Target, a bacterial REase AHJR-like domain-containing protein: MPKRASQAEHDSMVEFLADALYGRDMKDVTADIPGYKRPQTITLPGYKDGHTPDVTAYDGNQLIIYEVETADSINDPHTEEQWKLFAEYALQNNAVFYVTVPPMEIASARKRVKELNLDIKVVTVP

Starting nanobody, numbered sequentially rather than by an antibody scheme: QVQLQESGGGLVQAGGSLRLSCAASGSISSIKVMGWYRQAPGKQREFVAISRGSLSEYAGSVKGRFTISRDNAKNTVYLQMNSLEPEDTAVYYCNVVKRGQKYWGQGTQVTVSA

Computed backbone of the complex, before any changes:
Amino acid sequence: MPKRASQAEHDSMVEFLADALYGRDMKDVTADIPGYKRPQTITLPGYKDGHTPDVTAYDGNQLIIYEVETADSINDPHTEEQWKLFAEYALQNNAVFYVTVPPMEIASARKRVKELNLDIKVVTVP
Amino acid sequence: QVQLQESGGGLVQAGGSLRLSCAASGSISSIKVMGWYRQAPGKQREFVAISRGSLSEYAGSVKGRFTISRDNAKNTVYLQMNSLEPEDTAVYYCNVVKRGQKYWGQGTQVTVSA
């Protein structure tokens, strides 16, 4: 499914998130926008496809993975694949995986996390 | 390409208040991440507060005493500092983050006497 209505919204949220993390002195902030090193693609044995997170950073030695979703992406099959991969990777590597959404979408994102039975933390980006 | 000018520092007695201001100019459209850091003599510069969109975050040592706010029409961020303690003595720096770059002001001295 296309990332249709909100590619500009998504990219603005990624930039905002990365700038906020960098402004907070998080270590090694990466993001797929100008001014940051691109995040590395995450792969795991047993998963057909790797996926590249929107933003990563370190809190001390702990890797933090962020995926930014808009209202129209929360229920996409591609998003589900990403969430499953990142959640499993975070579990295996003692990392934290956040799904980051606009404030209006926090309830729908949390509902989707529950439907998928995943251990994902849902936060907002203003 | 972004210039920052702090003001409002000075000498104040413990328990007092100061309000710092930081005006941004230059290539400032779309700046949404502004903040305050401080550096005491012999210490590393440390985070104080950040304003990001409608949200604010604070260092634990200042939470409840300091309030960051911003006036987007003036591209100005403020730090209201209440219940000041001698340990708050430092040079306070405004910063802005734009597309992975930090821009810093020259700093303003805050001195809190016992």
């Amino acid at each position: 499914m296309p990332k249709r209505a909100s590619q500009a919204e998504h990219d603005s949220m990624v930039e905002f998130l990365a700038d906020a993390l960098y402004g907070r002195d998080m270590k090694d902030v990466t993001a797929d926008i100008p001014g940051y090193k691109r995040p590395q693609t995450i792969t795991l044995p047993g998963y057909k496809d790797g996926h590249t997170p929107d933003v990563t950073a370190y809190d001390g030695n702990q890797l933090i993975i962020y995926e930014v979703e808009t209202a129209d992406s929360i229920n996409d099959p591609h998003t589900e694949e990403q969430w499953k991969l990142f959640a499993e990777y975070a579990l295996q590597n003692n990392a934290v995986f956040y799904v980051t959404v606009p404030p209006m979408e926090i309830a729908s994102a949390r509902k989707r996390v529950k439907e998928l039975n995943l251990d994902i933390k849902v936060v907002t980006v203003p | 390409q972004v210039q920052l000018q702090e003001s409002g520092g000075g000498l104040v007695q413990a328990g007092g208040s100061l309000r710092l201001s930081c005006a941004a100019s230059g290539s400032i459209s779309s700046i949404k991440v502004m903040g305050w850091y401080r550096q005491a003599p012999g210490k590393q510069r440390e985070f104080v507060a950040i304003s990001r969109g409608s949200l604010s975050e604070y260092a634990g040592s200042v939470k409840g005493r300091f309030t960051i706010s911003r006036d987007n029409a003036k591209n100005t961020v403020y730090l209201q500092m209440n219940s000041l303690e001698p340990e708050d003595t430092a040079v306070y720096y405004c910063n802005v983050v734009k597309r992975g770059q930090k821009y810093w002001g020259q700093g303003t001295q805050v001195t809190v006497s016992a």

The site is a helical stretch of the target (S12, E15, F16, D19, A20, Y22, G23, R24) and the loop residues D25, P34, G35, Y36 and P126. Nobody has measured binding here; every structure and outcome is a computer prediction. All substitutions are in the binder, and each trial modifies the incumbent, the best design so far.

## Trial 1

Q: In CDR3, G100 makes a backbone hydrogen bond to target D19. Would G100K change predicted binding?

A: Yes, it becomes far weaker, and no reliable pose emerges. Glycine probably allows a close approach or backbone shape that lysine cannot.

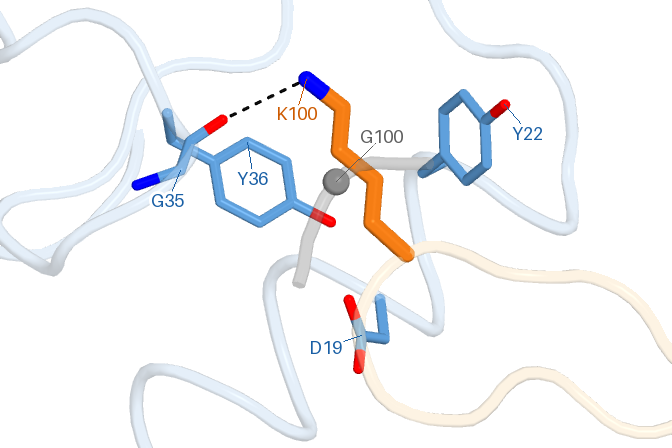
G100K near target D19 and Y36, with old side chains gray, new ones orange and target residues blue. Throughout, dashed lines are the polar contacts of just the one model drawn; some don't hold up in repeat predictions, and the text doesn't count them.

## Trial 2

Q: CDR2's I50 rests on target G23. CDR3's K102 lies against target Y22, hydrogen-bonds to its backbone and salt-bridges to target D25. Is predicted binding diminished by I50Y with K102L?

A: Yes, greatly. Leucine cannot make lysine's polar bonds, but with no dependable pose, neither substitution can be singled out.

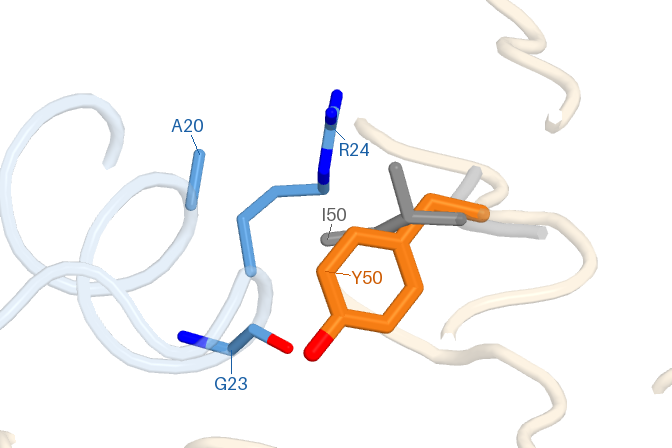
I50Y beside target A20, G23 and R24.

## Trial 3

Q: CDR2's G53 grazes target F16 and P126, and CDR3's K98 grazes target D19. Does G53Q with K98S improve predicted binding?

A: No, it makes it worse. Q53 brushes only target F16, S98 still brushes D19, and the binder gains packing on R24 and Y22. These contacts don't explain the decline.

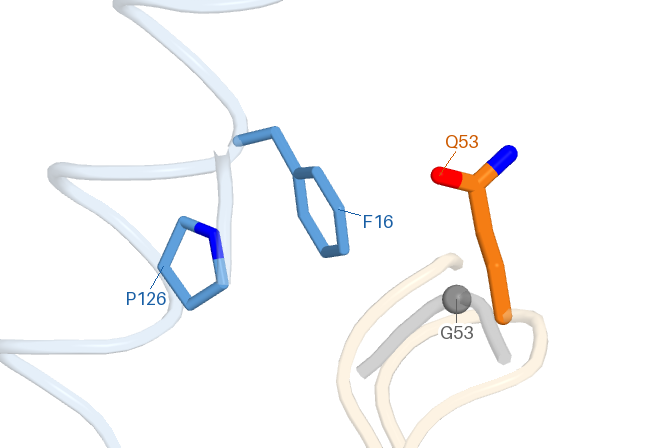
G53Q with target F16 and P126.

## Trial 4

Q: CDR3's Q101 hardly reaches target Y22, while K102 engages Y22 and D25. True or false: Q101I with K102N would boost predicted affinity.

A: False; it drops steeply, leaving the pose uncertain. Asparagine is shorter than lysine and uncharged, but either change could be responsible.

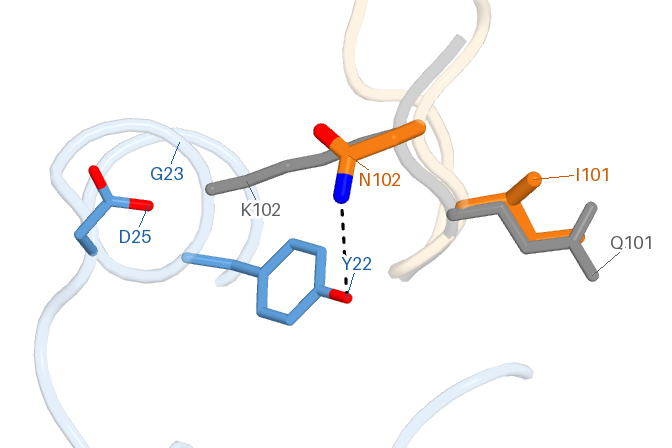
Q101I and K102N near target Y22 and D25.

## Trial 5

Q: I50 sits on target G23. Could you tell me whether I50W improves predicted affinity?

A: No, it holds steady. W50 still covers target G23, and binder K98 gains a salt bridge to E15, while packing on target A20 and R24 is lost elsewhere. Gains and losses may cancel.

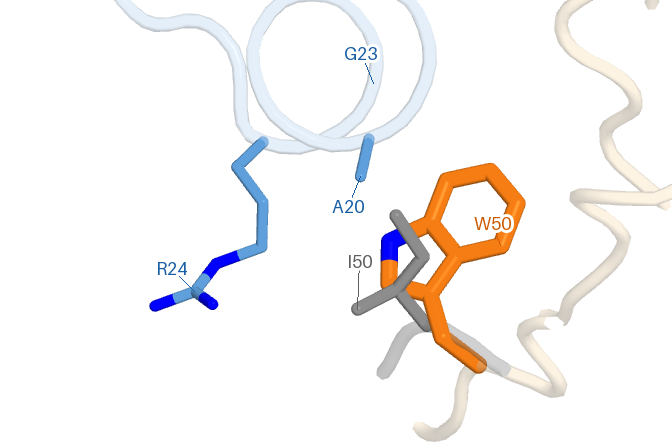
I50W beside target A20, G23 and R24.

## Trial 6

Q: I50 meets target G23, and CDR3's V97 presses on target D19. Is I50L with V97R predicted to strengthen or weaken binding?

A: To weaken it severely, with no trustworthy pose. Arginine may be too long for valine's space, though leucine could also contribute.

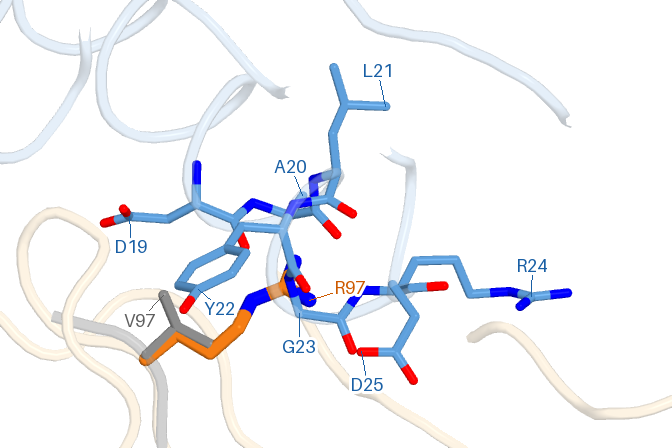
V97R, overlaid on the earlier pose, near target D19, Y22 and G23.

## Trial 7

Q: K98 only skims target D19. Would K98R change predicted binding?

A: No, essentially not. Arginine skims it too, so this exchange of positive side chains seems to add little.

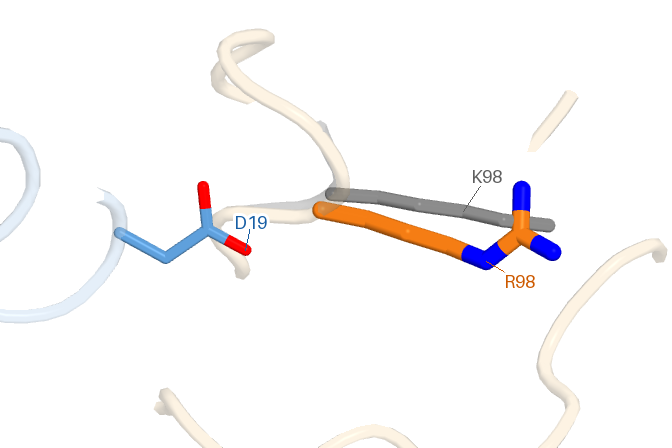
K98R and target D19.

## Trial 8

Q: CDR1's V33 nestles against target F16, D19 and A20, and G100's backbone bonds to D19. Is predicted binding diminished by V33L with G100F?

A: Yes, sharply, and the pose is unresolved. Both residues grow, so crowding is plausible. Losing the glycine, as in trial 1, might suffice.

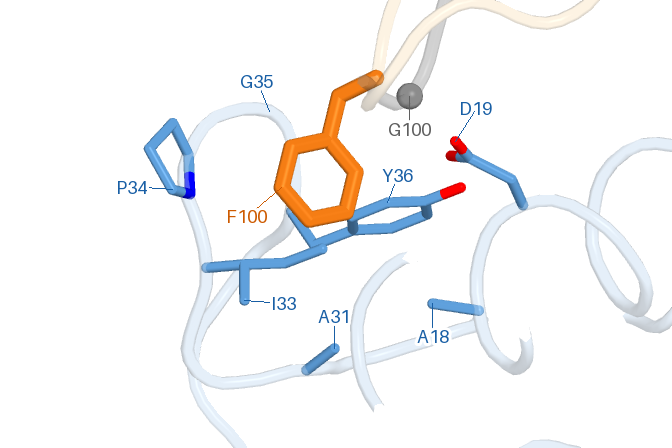
G100F, overlaid on the earlier pose, near target D19, P34, G35 and Y36.

## Trial 9

Q: CDR1's K32 leans on target F16. CDR2's E57 contacts target R24 and salt-bridges to it. Does K32I with E57S improve predicted binding?

A: No, it makes it worse, and no convincing pose appears. Both changes remove charges that suit nearby target residues, E15 and R24, so either might matter.

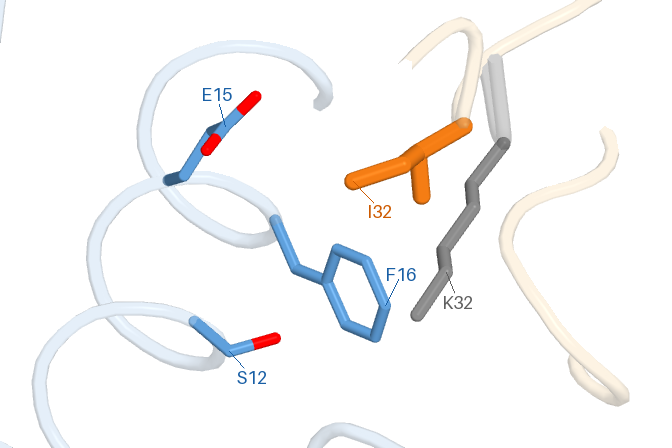
K32I near target S12, E15 and F16.

## Trial 10

Q: E57 pairs its charge with target R24. True or false: E57D would boost predicted affinity.

A: True, it goes up, and this becomes the incumbent. D57 lies against target R24, though without the salt bridge, and binder I50 now reaches target A20. The shorter acid may let the surfaces settle closer.

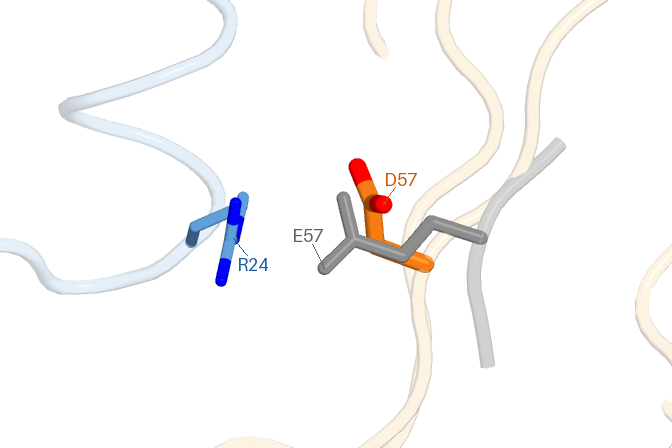
E57D and target R24.

## Trial 11

Q: In CDR2, R52 lies across target F16 and A20, while S56 has no lasting contact. Could you tell me whether R52T with S56T improves predicted affinity?

A: Yes, it improves, and both join E57D in the incumbent. T52 touches target F16 and P126, T56 stays clear, and binder D57 forms a salt bridge to target R24. Compact threonine may suit this nonpolar patch better than arginine, though neither substitution is tested alone.

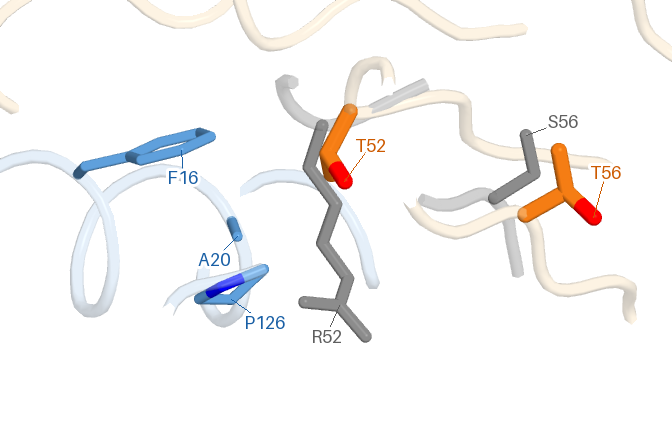
R52T and S56T with target F16, A20 and P126.

## Trial 12

Q: CDR3's R99 hydrogen-bonds through its backbone to target D19. Is R99Y predicted to strengthen or weaken binding?

A: To weaken it. Tyrosine keeps that bond and rests on target E15, and binder V97 gains contact with Y22. A positive charge probably suits the acidic surroundings better than a ring does.

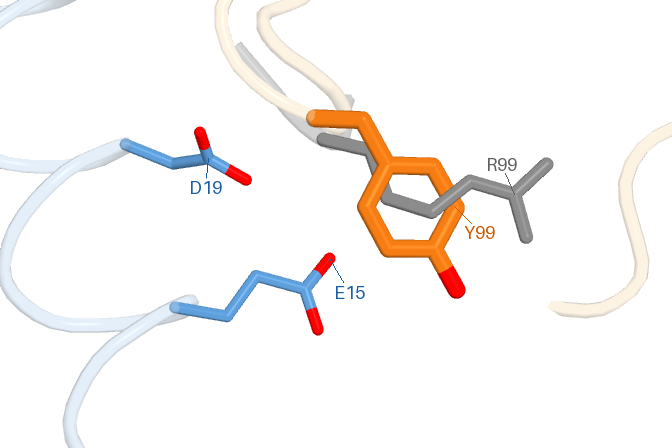
R99Y beside target E15 and D19.

## Trial 13

Q: R99's backbone bonds to target D19, and K102 engages target Y22 and D25. Would R99K with K102I change predicted binding?

A: No, hardly at all. K99 preserves the charge and backbone bond, while I102 retains only the packing on target Y22. K102's polar bonds therefore look dispensable here.

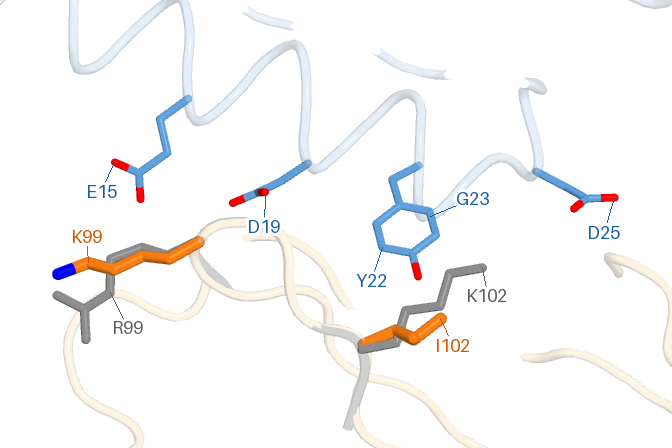
R99K and K102I with target E15, D19, Y22 and D25.

## Trial 14

Q: V97 and G100 both meet target D19, by packing and by a backbone bond respectively. Is predicted binding diminished by V97Q with G100W?

A: Yes, drastically, with no credible pose. This fits a shortage of room at either position or both.

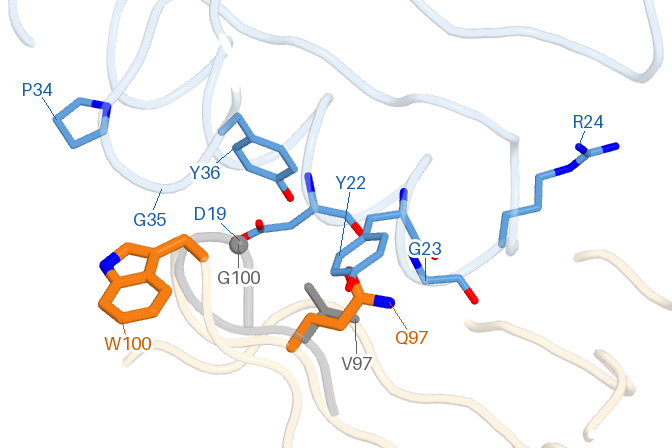
V97Q and G100W, overlaid on the earlier pose, near target D19, Y22 and Y36.

## Trial 15

Q: K98 brushes target D19, and K102 holds target Y22 and D25. Does K98H with K102V improve predicted binding?

A: No, it's roughly neutral. H98 remains peripheral, and V102 keeps only the packing on target Y22. New contacts, from binder V97 to Y22 and a salt bridge from R99 to target E15, may offset the lost bonds.

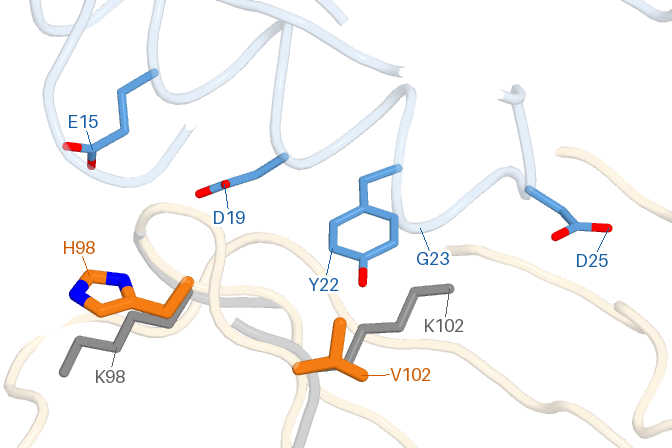
K98H and K102V with target D19, Y22 and D25.

## Trial 16

Q: V33 fits against target F16, D19 and A20, and I50 now spans target A20, G23 and R24. True or false: V33T with I50W would boost predicted affinity.

A: False; it falls a long way. T33 only grazes its partners, W50 keeps just target R24, and binder D57 stops packing there, although Y37 gains a hydrogen bond to target D25. A polar group at 33 may loosen the fit. I50W was neutral earlier, but in a different CDR2, so it remains a suspect.

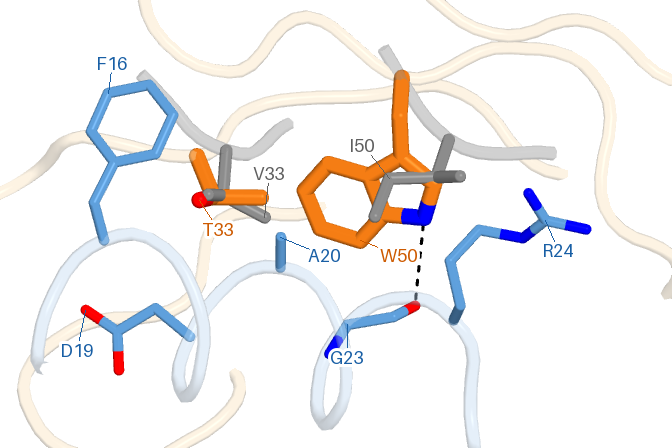
V33T and I50W with target F16, D19, A20, G23 and R24.

## Trial 17

Q: K32 rests on target F16, and V97 on target D19. Could you tell me whether K32R with V97T improves predicted affinity?

A: Yes, it improves, and both are kept. R32 retains target F16, hydrogen-bonds to the side chain and backbone of S12, and salt-bridges to E15. T97 touches target D19, Y22 and G23. Binder K98 and R99 also pair with E15, and G100's backbone bonds to target Y36, while contacts with P126 disappear. Arginine's branched tip and threonine's valine-like size plausibly help, but their shares cannot be separated.

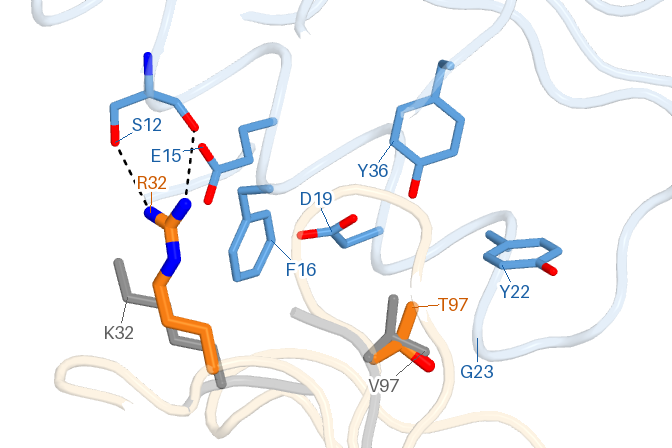
K32R and V97T with target S12, E15, F16, D19, Y22 and G23.

## The best design

This last incumbent carries K32R, R52T, S56T, E57D and V97T. It is predicted to bind far better than the start, with a confidently modelled interface.

Final sequence: QVQLQESGGGLVQAGGSLRLSCAASGSISSIRVMGWYRQAPGKQREFVAISTGSLTDYAGSVKGRFTISRDNAKNTVYLQMNSLEPEDTAVYYCNVTKRGQKYWGQGTQVTVSA

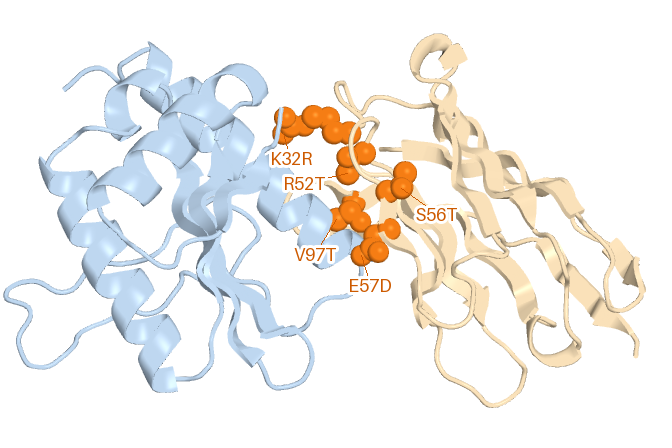
The final complex, target pale blue and binder pale orange, with changed side chains as orange spheres.

## What this target wants

The predictions favor positive side chains around target E15, with arginine at binder position 32 and arginine or lysine at 99. Opposite target R24 they favor a short acid at 57. Along the helix they favor compact residues: valine at 33, isoleucine at 50, threonine at 52 and 97, and glycine at 100, whose backbone bonds to target D19 and Y36. Framework Y37 and F47, never varied, cover target G23 to D25.

Positions 98 and 102 look more forgiving, although variants with leucine or asparagine at 102 fare badly. The predictions argue against replacing G100, putting tyrosine at 99, lengthening 97, or departing from valine at 33, with the last two warnings resting only on paired substitutions.